# Side-chain changes in a minibinder against the ribonuclease P protein component

The binder covered a surface of the ribonuclease P protein component from Eubacteriales where a helix lies beside several strands. Tyrosines and valines there offered nonpolar packing, bordered by lysines and arginines.

Target sequence: MKFTTSLKKNHEFKRVYTRGKSVASSHVVLYCLKNGYNANRLGITVGSKVGNAVIRNRVRRRLKEIYRISEDMFSKGWDLVLVSRVRAGEADFKEIRSDFLQVAAKLGLVKQPGLKKEC

Starting minibinder, 67 residues: QNKEEIMELIEKAFKEFMKKAEENDEDLSEDELQEVIDTFVEALDEVEDGKFTEESFADFLKFLNIQ

Computed backbone of the complex, before any changes:
């Protein structure tokens, strides 16, 4: 990743869930909170009902990869939490990625090509 | 649609729970936070599957200590 580190501490996840904005889709829910850094932080939460540890680890890796390949499109300065829904356990990679990009755009996290960054 | 409205209520209840926990200076452990997230996501899934009822919503609120 180029400008994104892991959101690791429990209180950081809690702050994003408590104070952040969110948009839900069929495969994922995305939370975002302005952080004041010139960087992003990404946390990933996989629901326990998605499957066993093997399945949950696969979903986690796929969500991280979906963000990684899309990182350049994102504005900086956001704490992000990406939550899997159960449907993500059996979904195609492209379906999850499509949902992810859609919810990110709805939250205003995707940079506009050659445009102002005003809200 | 009812689904969208119910899902918004679930999202608001989850956020209200998190705000209440912060205000009460409750330190949710990683496991406790996971349980709350699991409950929230399961509620969303039940709505989308057409399985969510008024009883399901009441149970969700009881788990979150909201009503």
């Amino acid at each position: 990743m180029k400008f994104t580190t892991s959101l690791k501490k429990n209180h950081e996840f809690k702050r994003v869930y408590t104070r952040g904005k969110s948009v839900a889709s069929s495969h994922v829910v995305l939370y975002c909170l302005k952080n004041g850094y010139n960087a992003n932080r990404l946390g990933i939460t996989v629901g326990s009902k998605v499957g066993n540890a093997v399945i949950r680890n696969r979903v986690r890796r796929r969500l991280k990869e979906i963000y990684r390949i899309s990182e350049d499109m994102f504005s900086k300065g956001w704490d992000l939490v990406l939550v899997s829904r159960v449907r993500a356990g059996e979904a195609d990679f492209k379906e999850i990625r499509s949902d992810f990009l859609q919810v990110a755009a709805k939250l205003g996290l995707v940079k506009q090509p050659g445009l102002k960054k005003e809200c | 649609q009812n689904k969208e409205e119910i899902m918004e209520l679930i999202e608001k209840a989850f956020k209200e729970f998190m705000k209440k926990a912060e205000e009460n200076d409750e330190d949710l452990s990683e496991d406790e936070l996971q349980e709350v997230i699991d409950t929230f996501v399961e509620a969303l899934d039940e709505v989308e599957d057409g399985k969510f009822t008024e009883e399901s919503f009441a149970d969700f609120l009881k788990f979150l200590n909201i009503q």

The binder's first helix lay against target Tyr17, Thr18 and Tyr31, while its second presented acidic side chains to target Lys49, Arg85 and Arg87. Every structure and binding outcome was computed, and nothing was measured. Each design was compared with its parent, the best design up to that point.

## 1. Positions 27 and 44

The first design had glutamine in place of both Asp27, which formed a salt bridge with target Lys14, and Leu44, whose backbone hydrogen-bonded to target Arg85. Computed binding was far weaker, and the pair was dropped. No reliable complex emerged. Lost charge pairing or lost nonpolar bulk could each have been responsible.

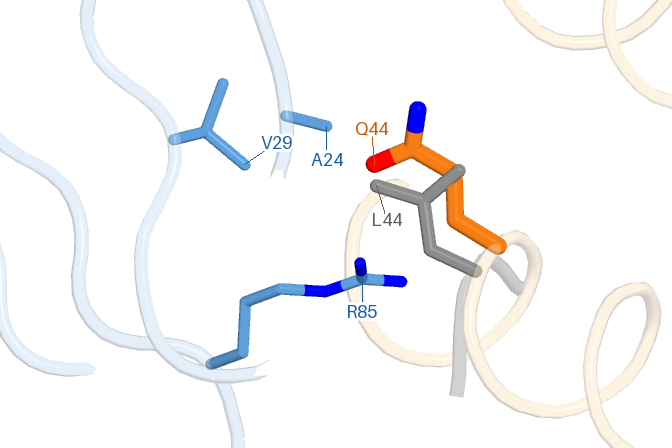
Glutamine in place of Leu44 near target Ala24, Val29 and Arg85, with the old side chain gray, the new one orange and target residues blue. Only one of the repeated predictions is pictured each time, with dashes for its possible hydrogen bonds; the text counts only contacts that most of the models share.

## 2. Position 22

Arginine was put in place of Glu22, which rested on target Thr18 and paired with target Arg19. The Arg22 form was predicted to grip the target far less tightly and was discarded. It could not be placed with confidence, probably because reversing the charge turned attraction to target Arg19 into repulsion.

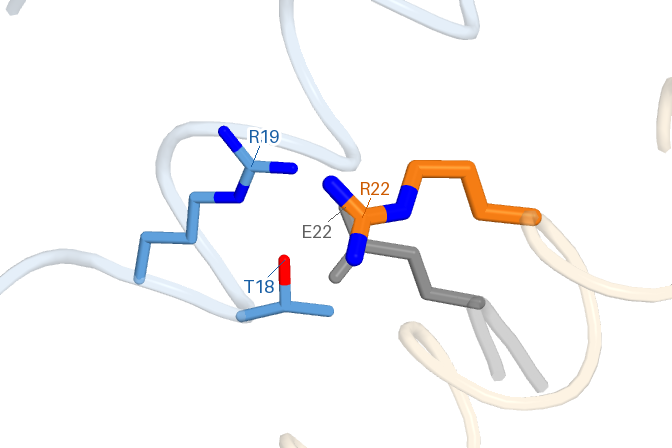
Arginine in place of Glu22, with target Thr18 and Arg19.

## 3. Position 19

This design had glutamine in place of Lys19, which lay against target Thr18. The change was likely a wash, so the parent stayed. Glutamine kept the contact, suggesting that it did not depend on a positive charge.

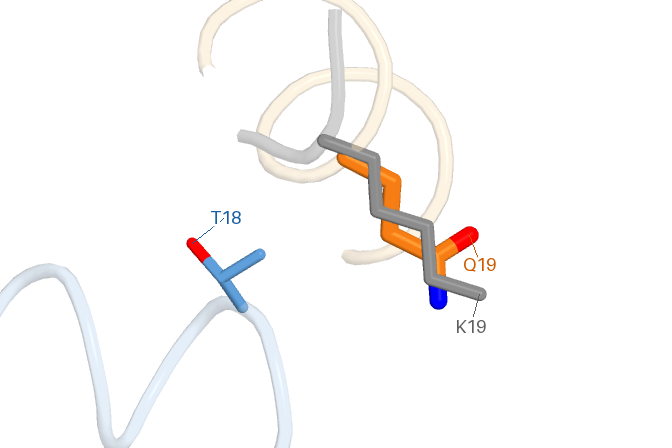
Glutamine in place of Lys19, beside target Thr18.

## 4. Positions 34 and 49

Tyrosine in place of Gln34 came with tryptophan in place of Asp49. Gln34 had hydrogen-bonded to the backbone of target Val46, and Asp49 had paired with target Arg87. The calculation gave much weaker binding, and neither change was kept. No dependable binding arrangement was found. Bulky rings may have been poor substitutes for these polar contacts, though their effects were not separated.

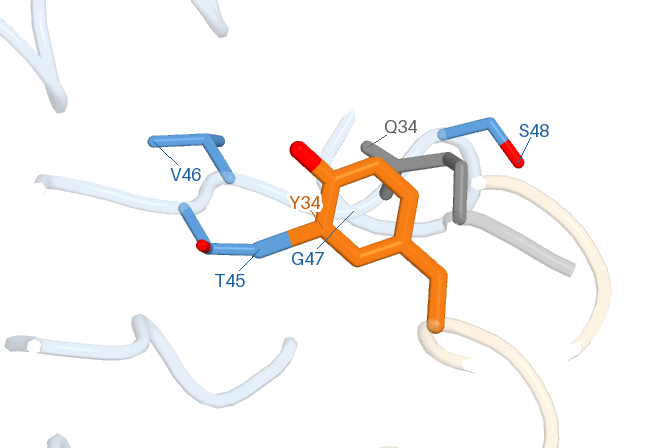
Tyrosine in place of Gln34, with target Thr45, Val46, Gly47 and Ser48.

## 5. Positions 7 and 59

The design carried threonine in place of Met7, which grazed target Arg85, and asparagine in place of Asp59, which had no lasting target contact. This form was expected to grip about as tightly as the parent, which was retained. Thr7 only brushed target Ala24 and Asn59 found no steady partner, consistent with both positions being peripheral.

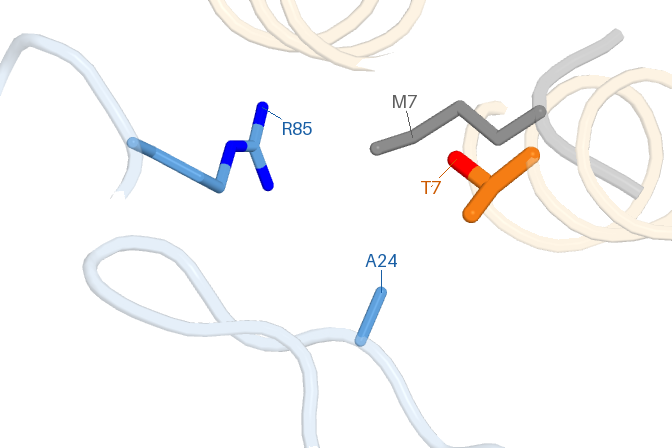
Threonine in place of Met7, near target Ala24 and Arg85.

## 6. Positions 11 and 14

Aspartate in place of Glu11 accompanied leucine in place of Phe14, both in the first helix. Glu11 had lightly touched target Ser22 and Ala24, while Phe14 packed against target Tyr17 and Tyr31. The pair was likely a setback and was not adopted.

Asp11 skimmed target Ser22 and Tyr31, and Leu14 scarcely reached that tyrosine. Binder Lys19 left target Thr18, although the backbone of binder Glu26 gained a hydrogen bond to target Lys14. Loss of aromatic packing was a plausible cause, but it was not tested alone.

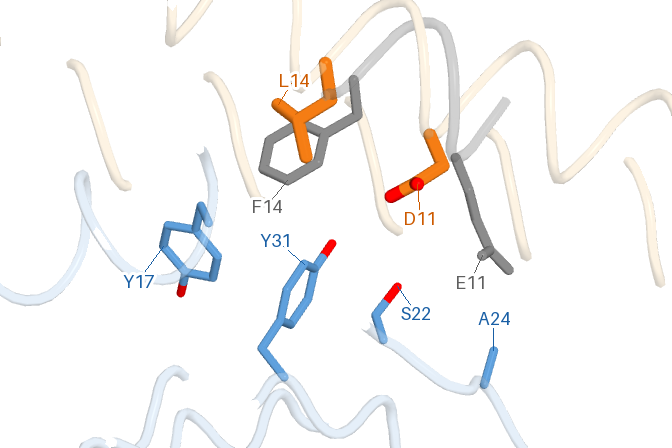
Leucine in place of Phe14 and aspartate in place of Glu11, with target Tyr17, Ser22, Ala24 and Tyr31.

## 7. Positions 14 and 44

Tyrosine was put in place of both Phe14, which met target Tyr17 and Tyr31, and Leu44, whose backbone bonded to target Arg85. Modelled binding was far weaker, leaving the parent unchanged. The complex was too uncertain to read contacts from. A buried hydroxyl at position 14 or a larger, more polar side chain at 44 might have disturbed the fit.

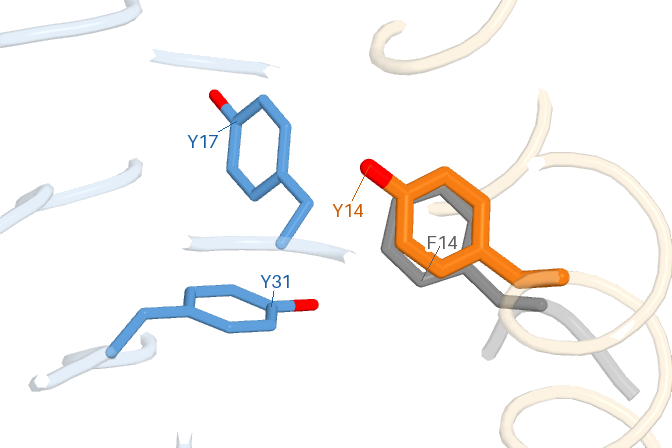
Tyrosine in place of Phe14, with target Tyr17 and Tyr31.

## 8. Positions 37 and 48

The second helix received valine in place of Ile37 and aspartate in place of Glu48. Ile37 had rested on target Tyr17, while Glu48 hydrogen-bonded to target Ser26 and formed salt bridges with target Arg85 and Arg87. This form was predicted to hold the target about as tightly and was not carried forward. Val37 still reached the tyrosine and Asp48 kept only the bridge to target Arg85, suggesting that glutamate's other contacts were dispensable.

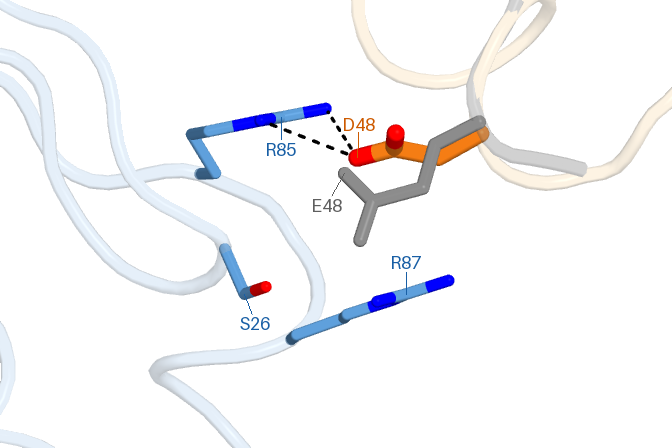
Aspartate in place of Glu48, with target Ser26, Arg85 and Arg87.

## 9. Positions 35 and 48

Aspartate in place of Glu48, the partner of target Ser26, Arg85 and Arg87, returned alongside arginine in place of Glu35, which had no stable target contact. The combination was likely an improvement and became the parent. Asp48 paired with both target arginines and lay against Arg87, but lacked the bond to the serine. Binder Arg35 made no persistent contact, so the contacts did not explain the gain.

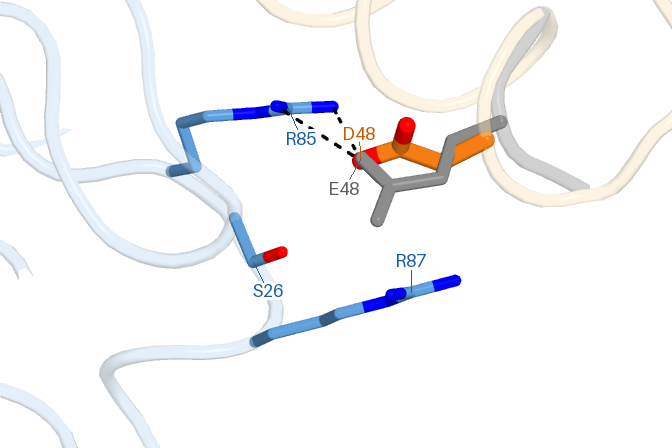
Aspartate in place of Glu48, near target Ser26, Arg85 and Arg87.

## 10. Position 41

Leucine was put in place of Val41, which leaned on target Arg85 from the second helix. Computed binding was tighter, and this design became the parent. Leu41 packed against target Val83 instead. The longer side chain apparently reached a nonpolar partner on the strand, a better match for a hydrocarbon than the flank of an arginine.

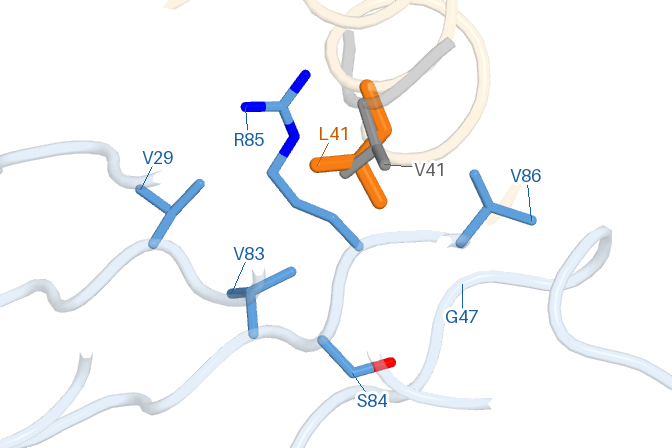
Leucine in place of Val41, with target Val29, Val83 and Arg85 among its neighbours.

## 11. Positions 27 and 41

This design had glutamate in place of Asp27, the loop residue paired with target Lys14, and glutamine in place of Leu41, which sat on target Val83. The new form was predicted to grip less tightly and was set aside.

Both new residues kept those contacts. Binder Glu11 gained a hydrogen bond to target Tyr31 and binder Asp48 settled against target Arg87, while binder Leu33 lost target Lys14. A polar amide against valine may have been costly, since it sheds water without gaining a hydrogen bond, but the loop change could also have contributed.

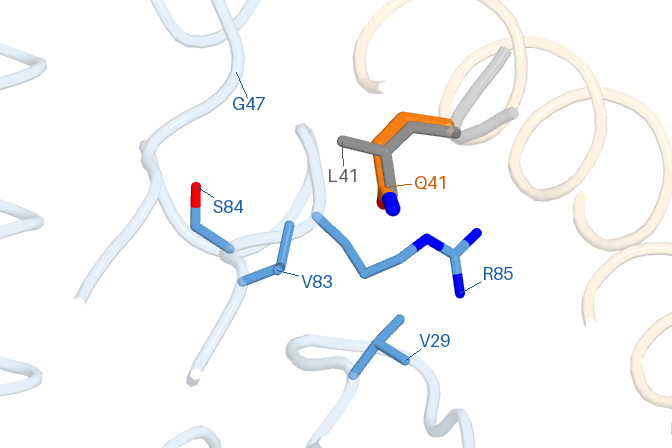
Glutamine in place of Leu41, with target Val29, Val83 and Arg85.

## 12. Positions 11 and 41

Aspartate in place of Glu11, which in this parent touched and hydrogen-bonded to target Ser22, came with valine in place of Leu41, the partner of target Val83. The pair was likely a step backward and was dropped. Asp11 kept the hydrogen bond, while Val41 returned to target Arg85. Undoing the change isolated in design 10 probably accounted for at least part of the loss.

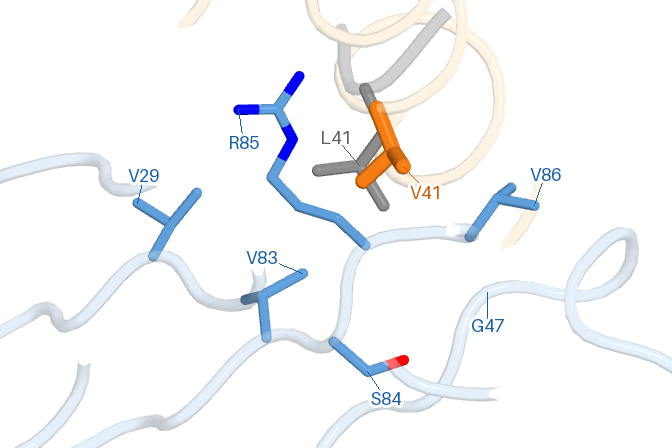
Valine in place of Leu41, with target Val29, Val83, Arg85 and Val86.

## 13. Positions 7 and 11

Threonine in place of Met7, which grazed target Arg85, was combined with lysine in place of Glu11, which bonded to target Ser22. The calculation gave tighter binding, and both changes entered the parent.

Lys11 lay against target Ser22 and hydrogen-bonded to its backbone, Thr7 brushed target Ala24, and binder Phe40 gained packing against target Tyr31. Lysine can donate a hydrogen bond to a backbone carbonyl, which glutamate cannot. That and the neutral result of design 5 pointed toward Lys11, without isolating it.

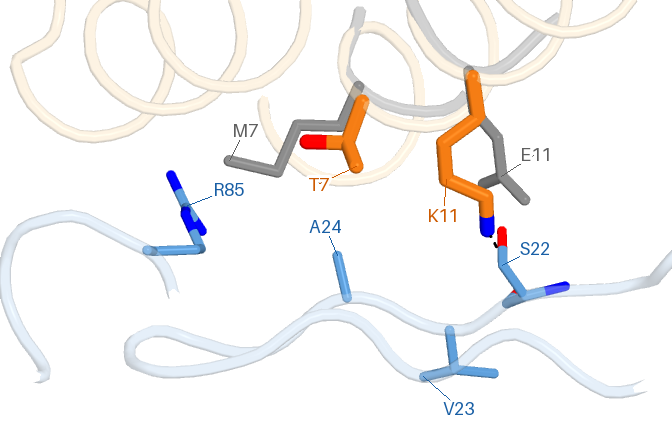
Lysine in place of Glu11 and threonine in place of Met7, with target Ser22, Val23, Ala24 and Arg85.

## 14. Positions 15 and 28

Phenylalanine was put in place of both Lys15 and Leu28. Lys15 had lain along target Thr18 and Arg19 and hydrogen-bonded to the backbone of target Gly20, while the Leu28 backbone bonded to target Asn10. This form was expected to grip less tightly and was not kept.

Phe15 retained only target Thr18. Phe28 kept its backbone bond and met target Lys14, which gained a bond to the backbone of binder Glu26 but lost its salt bridge with binder Asp27. Binder Met18 also left target Tyr17. The missing hydrogen-bond donor at position 15, these wider shifts, or both may have caused the decline.

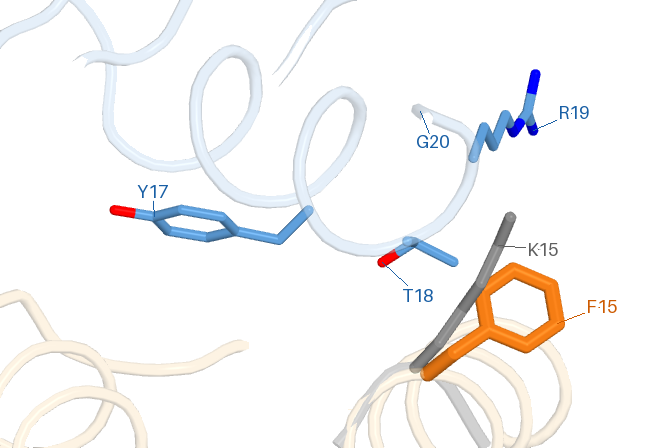
Phenylalanine in place of Lys15, with target Tyr17, Thr18, Arg19 and Gly20.

## 15. Positions 19 and 43

Glutamine in place of Lys19, which touched target Thr18, was joined by methionine in place of Ala43, which had no regular target partner. The pair was likely an improvement and was carried forward. Gln19 kept its contact, Met43 made no steady one, and binder Phe40 lost target Tyr31, so the contacts left the gain unexplained. Because glutamine alone was neutral in an earlier parent, an indirect effect of Met43 was possible.

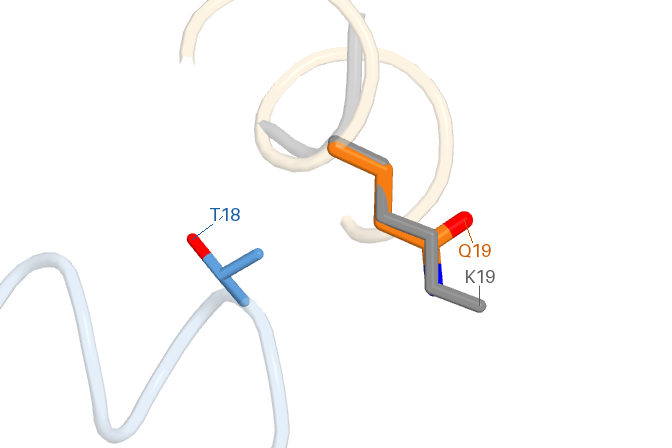
Glutamine in place of Lys19, next to target Thr18.

## 16. Position 30

Alanine was put in place of Glu30, which rested against target Asn10. Computed binding was essentially unaltered, and the parent stayed. Ala30 hardly reached the asparagine, suggesting that this contact contributed little.

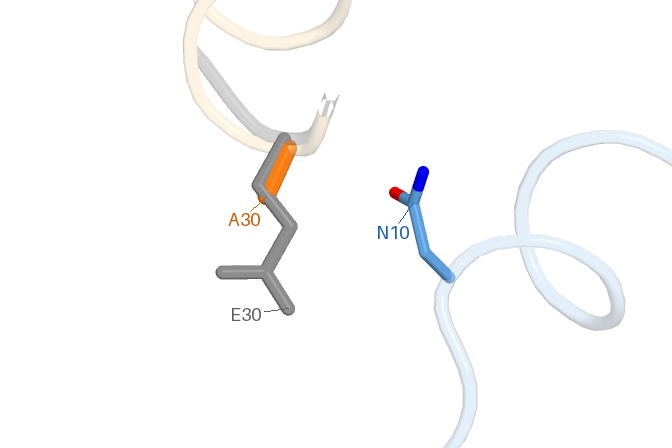
Alanine in place of Glu30, beside target Asn10.

## 17. Positions 41 and 44

The design had phenylalanine in place of Leu41, which packed against target Val83, and asparagine in place of Leu44, which lay on target Arg85 and bonded to it through the backbone. This form was predicted to grip far less tightly and was rejected. Its position on the target was uncertain. Crowding by the ring or loss of nonpolar packing at position 44 could have been the cause.

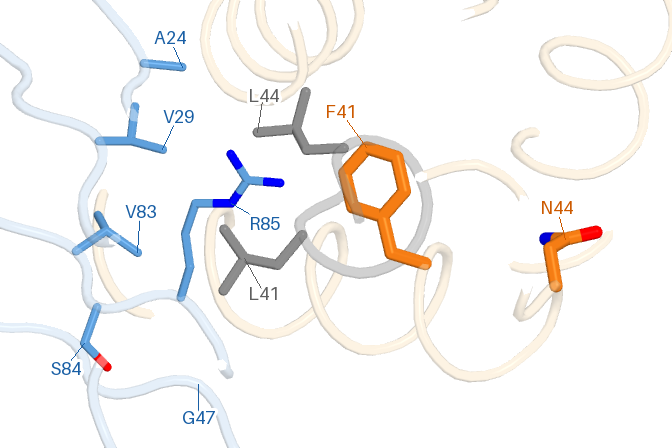
Asparagine in place of Leu44 and phenylalanine in place of Leu41, overlaid on the parent's pose, with target Ala24, Val29, Val83 and Arg85.

## 18. Position 37

Valine in place of Ile37, a neighbour of target Tyr17, was tried alone. It was likely a wash, and isoleucine was retained. Val37 still packed against the tyrosine, so the extra carbon of isoleucine seemed unnecessary.

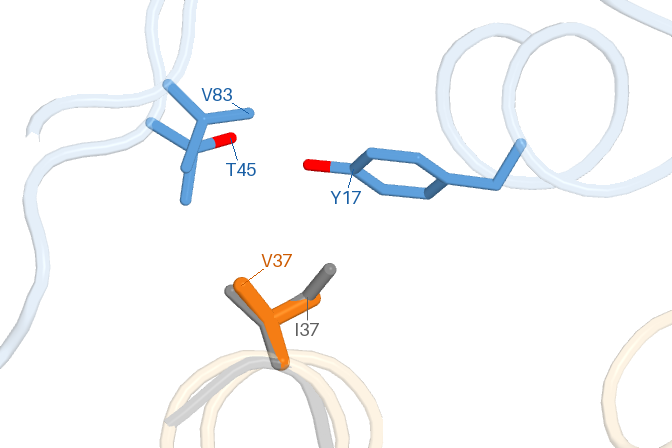
Valine in place of Ile37, with target Tyr17, Thr45 and Val83.

## The resulting binder and the target's preferences

Design 15 was the best overall, with a confidently modelled interface and far better predicted binding than the start. It carried Thr7, Lys11, Gln19, Arg35, Leu41, Met43 and Asp48.

Final sequence: QNKEEITELIKKAFKEFMQKAEENDEDLSEDELQRVIDTFLEMLDEVDDGKFTEESFADFLKFLNIQ

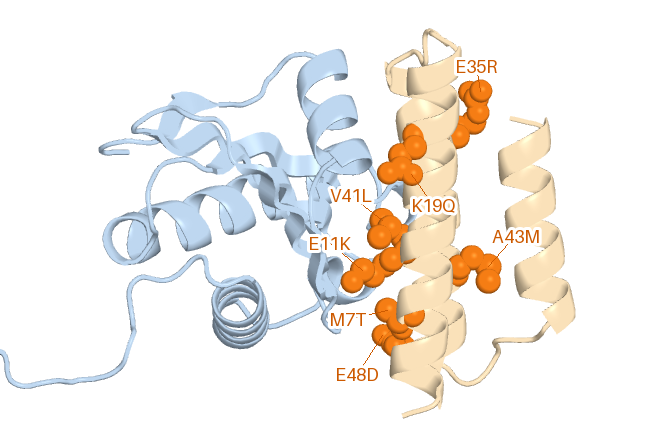
The whole final complex, with the target pale blue, the binder pale orange and side chains that differ from the start as orange spheres.

The predictions favored a nonpolar centre, with binder Phe14 against target Tyr17 and Tyr31, Leu41 against target Val83, and Leu44 against target Arg85. Binder Met18, Leu33 and either isoleucine or valine at 37 also covered target Tyr17. Leucine at 41 was the only gain traced to a single change.

Around that centre, they favored acids facing basic residues: binder Glu22 with target Arg19, Glu42 with target Lys49, Asp45 and Asp48 with target Arg85, and Asp49 with target Arg87. Binder Lys11, Lys15, Gln34 and Asp38 supplied hydrogen bonds to the target backbone, although several of these positions were never varied. Binder positions 7, 19 and 30 were tolerant.

The predictions argued against a positive charge at binder position 22 and the shorter valine at 41. With less certainty, because the changes came in pairs, they also disfavored replacing Phe14 or Leu44, putting a polar or aromatic side chain at 41, and exchanging the polar contacts at 15, 34 and 49 for aromatic rings.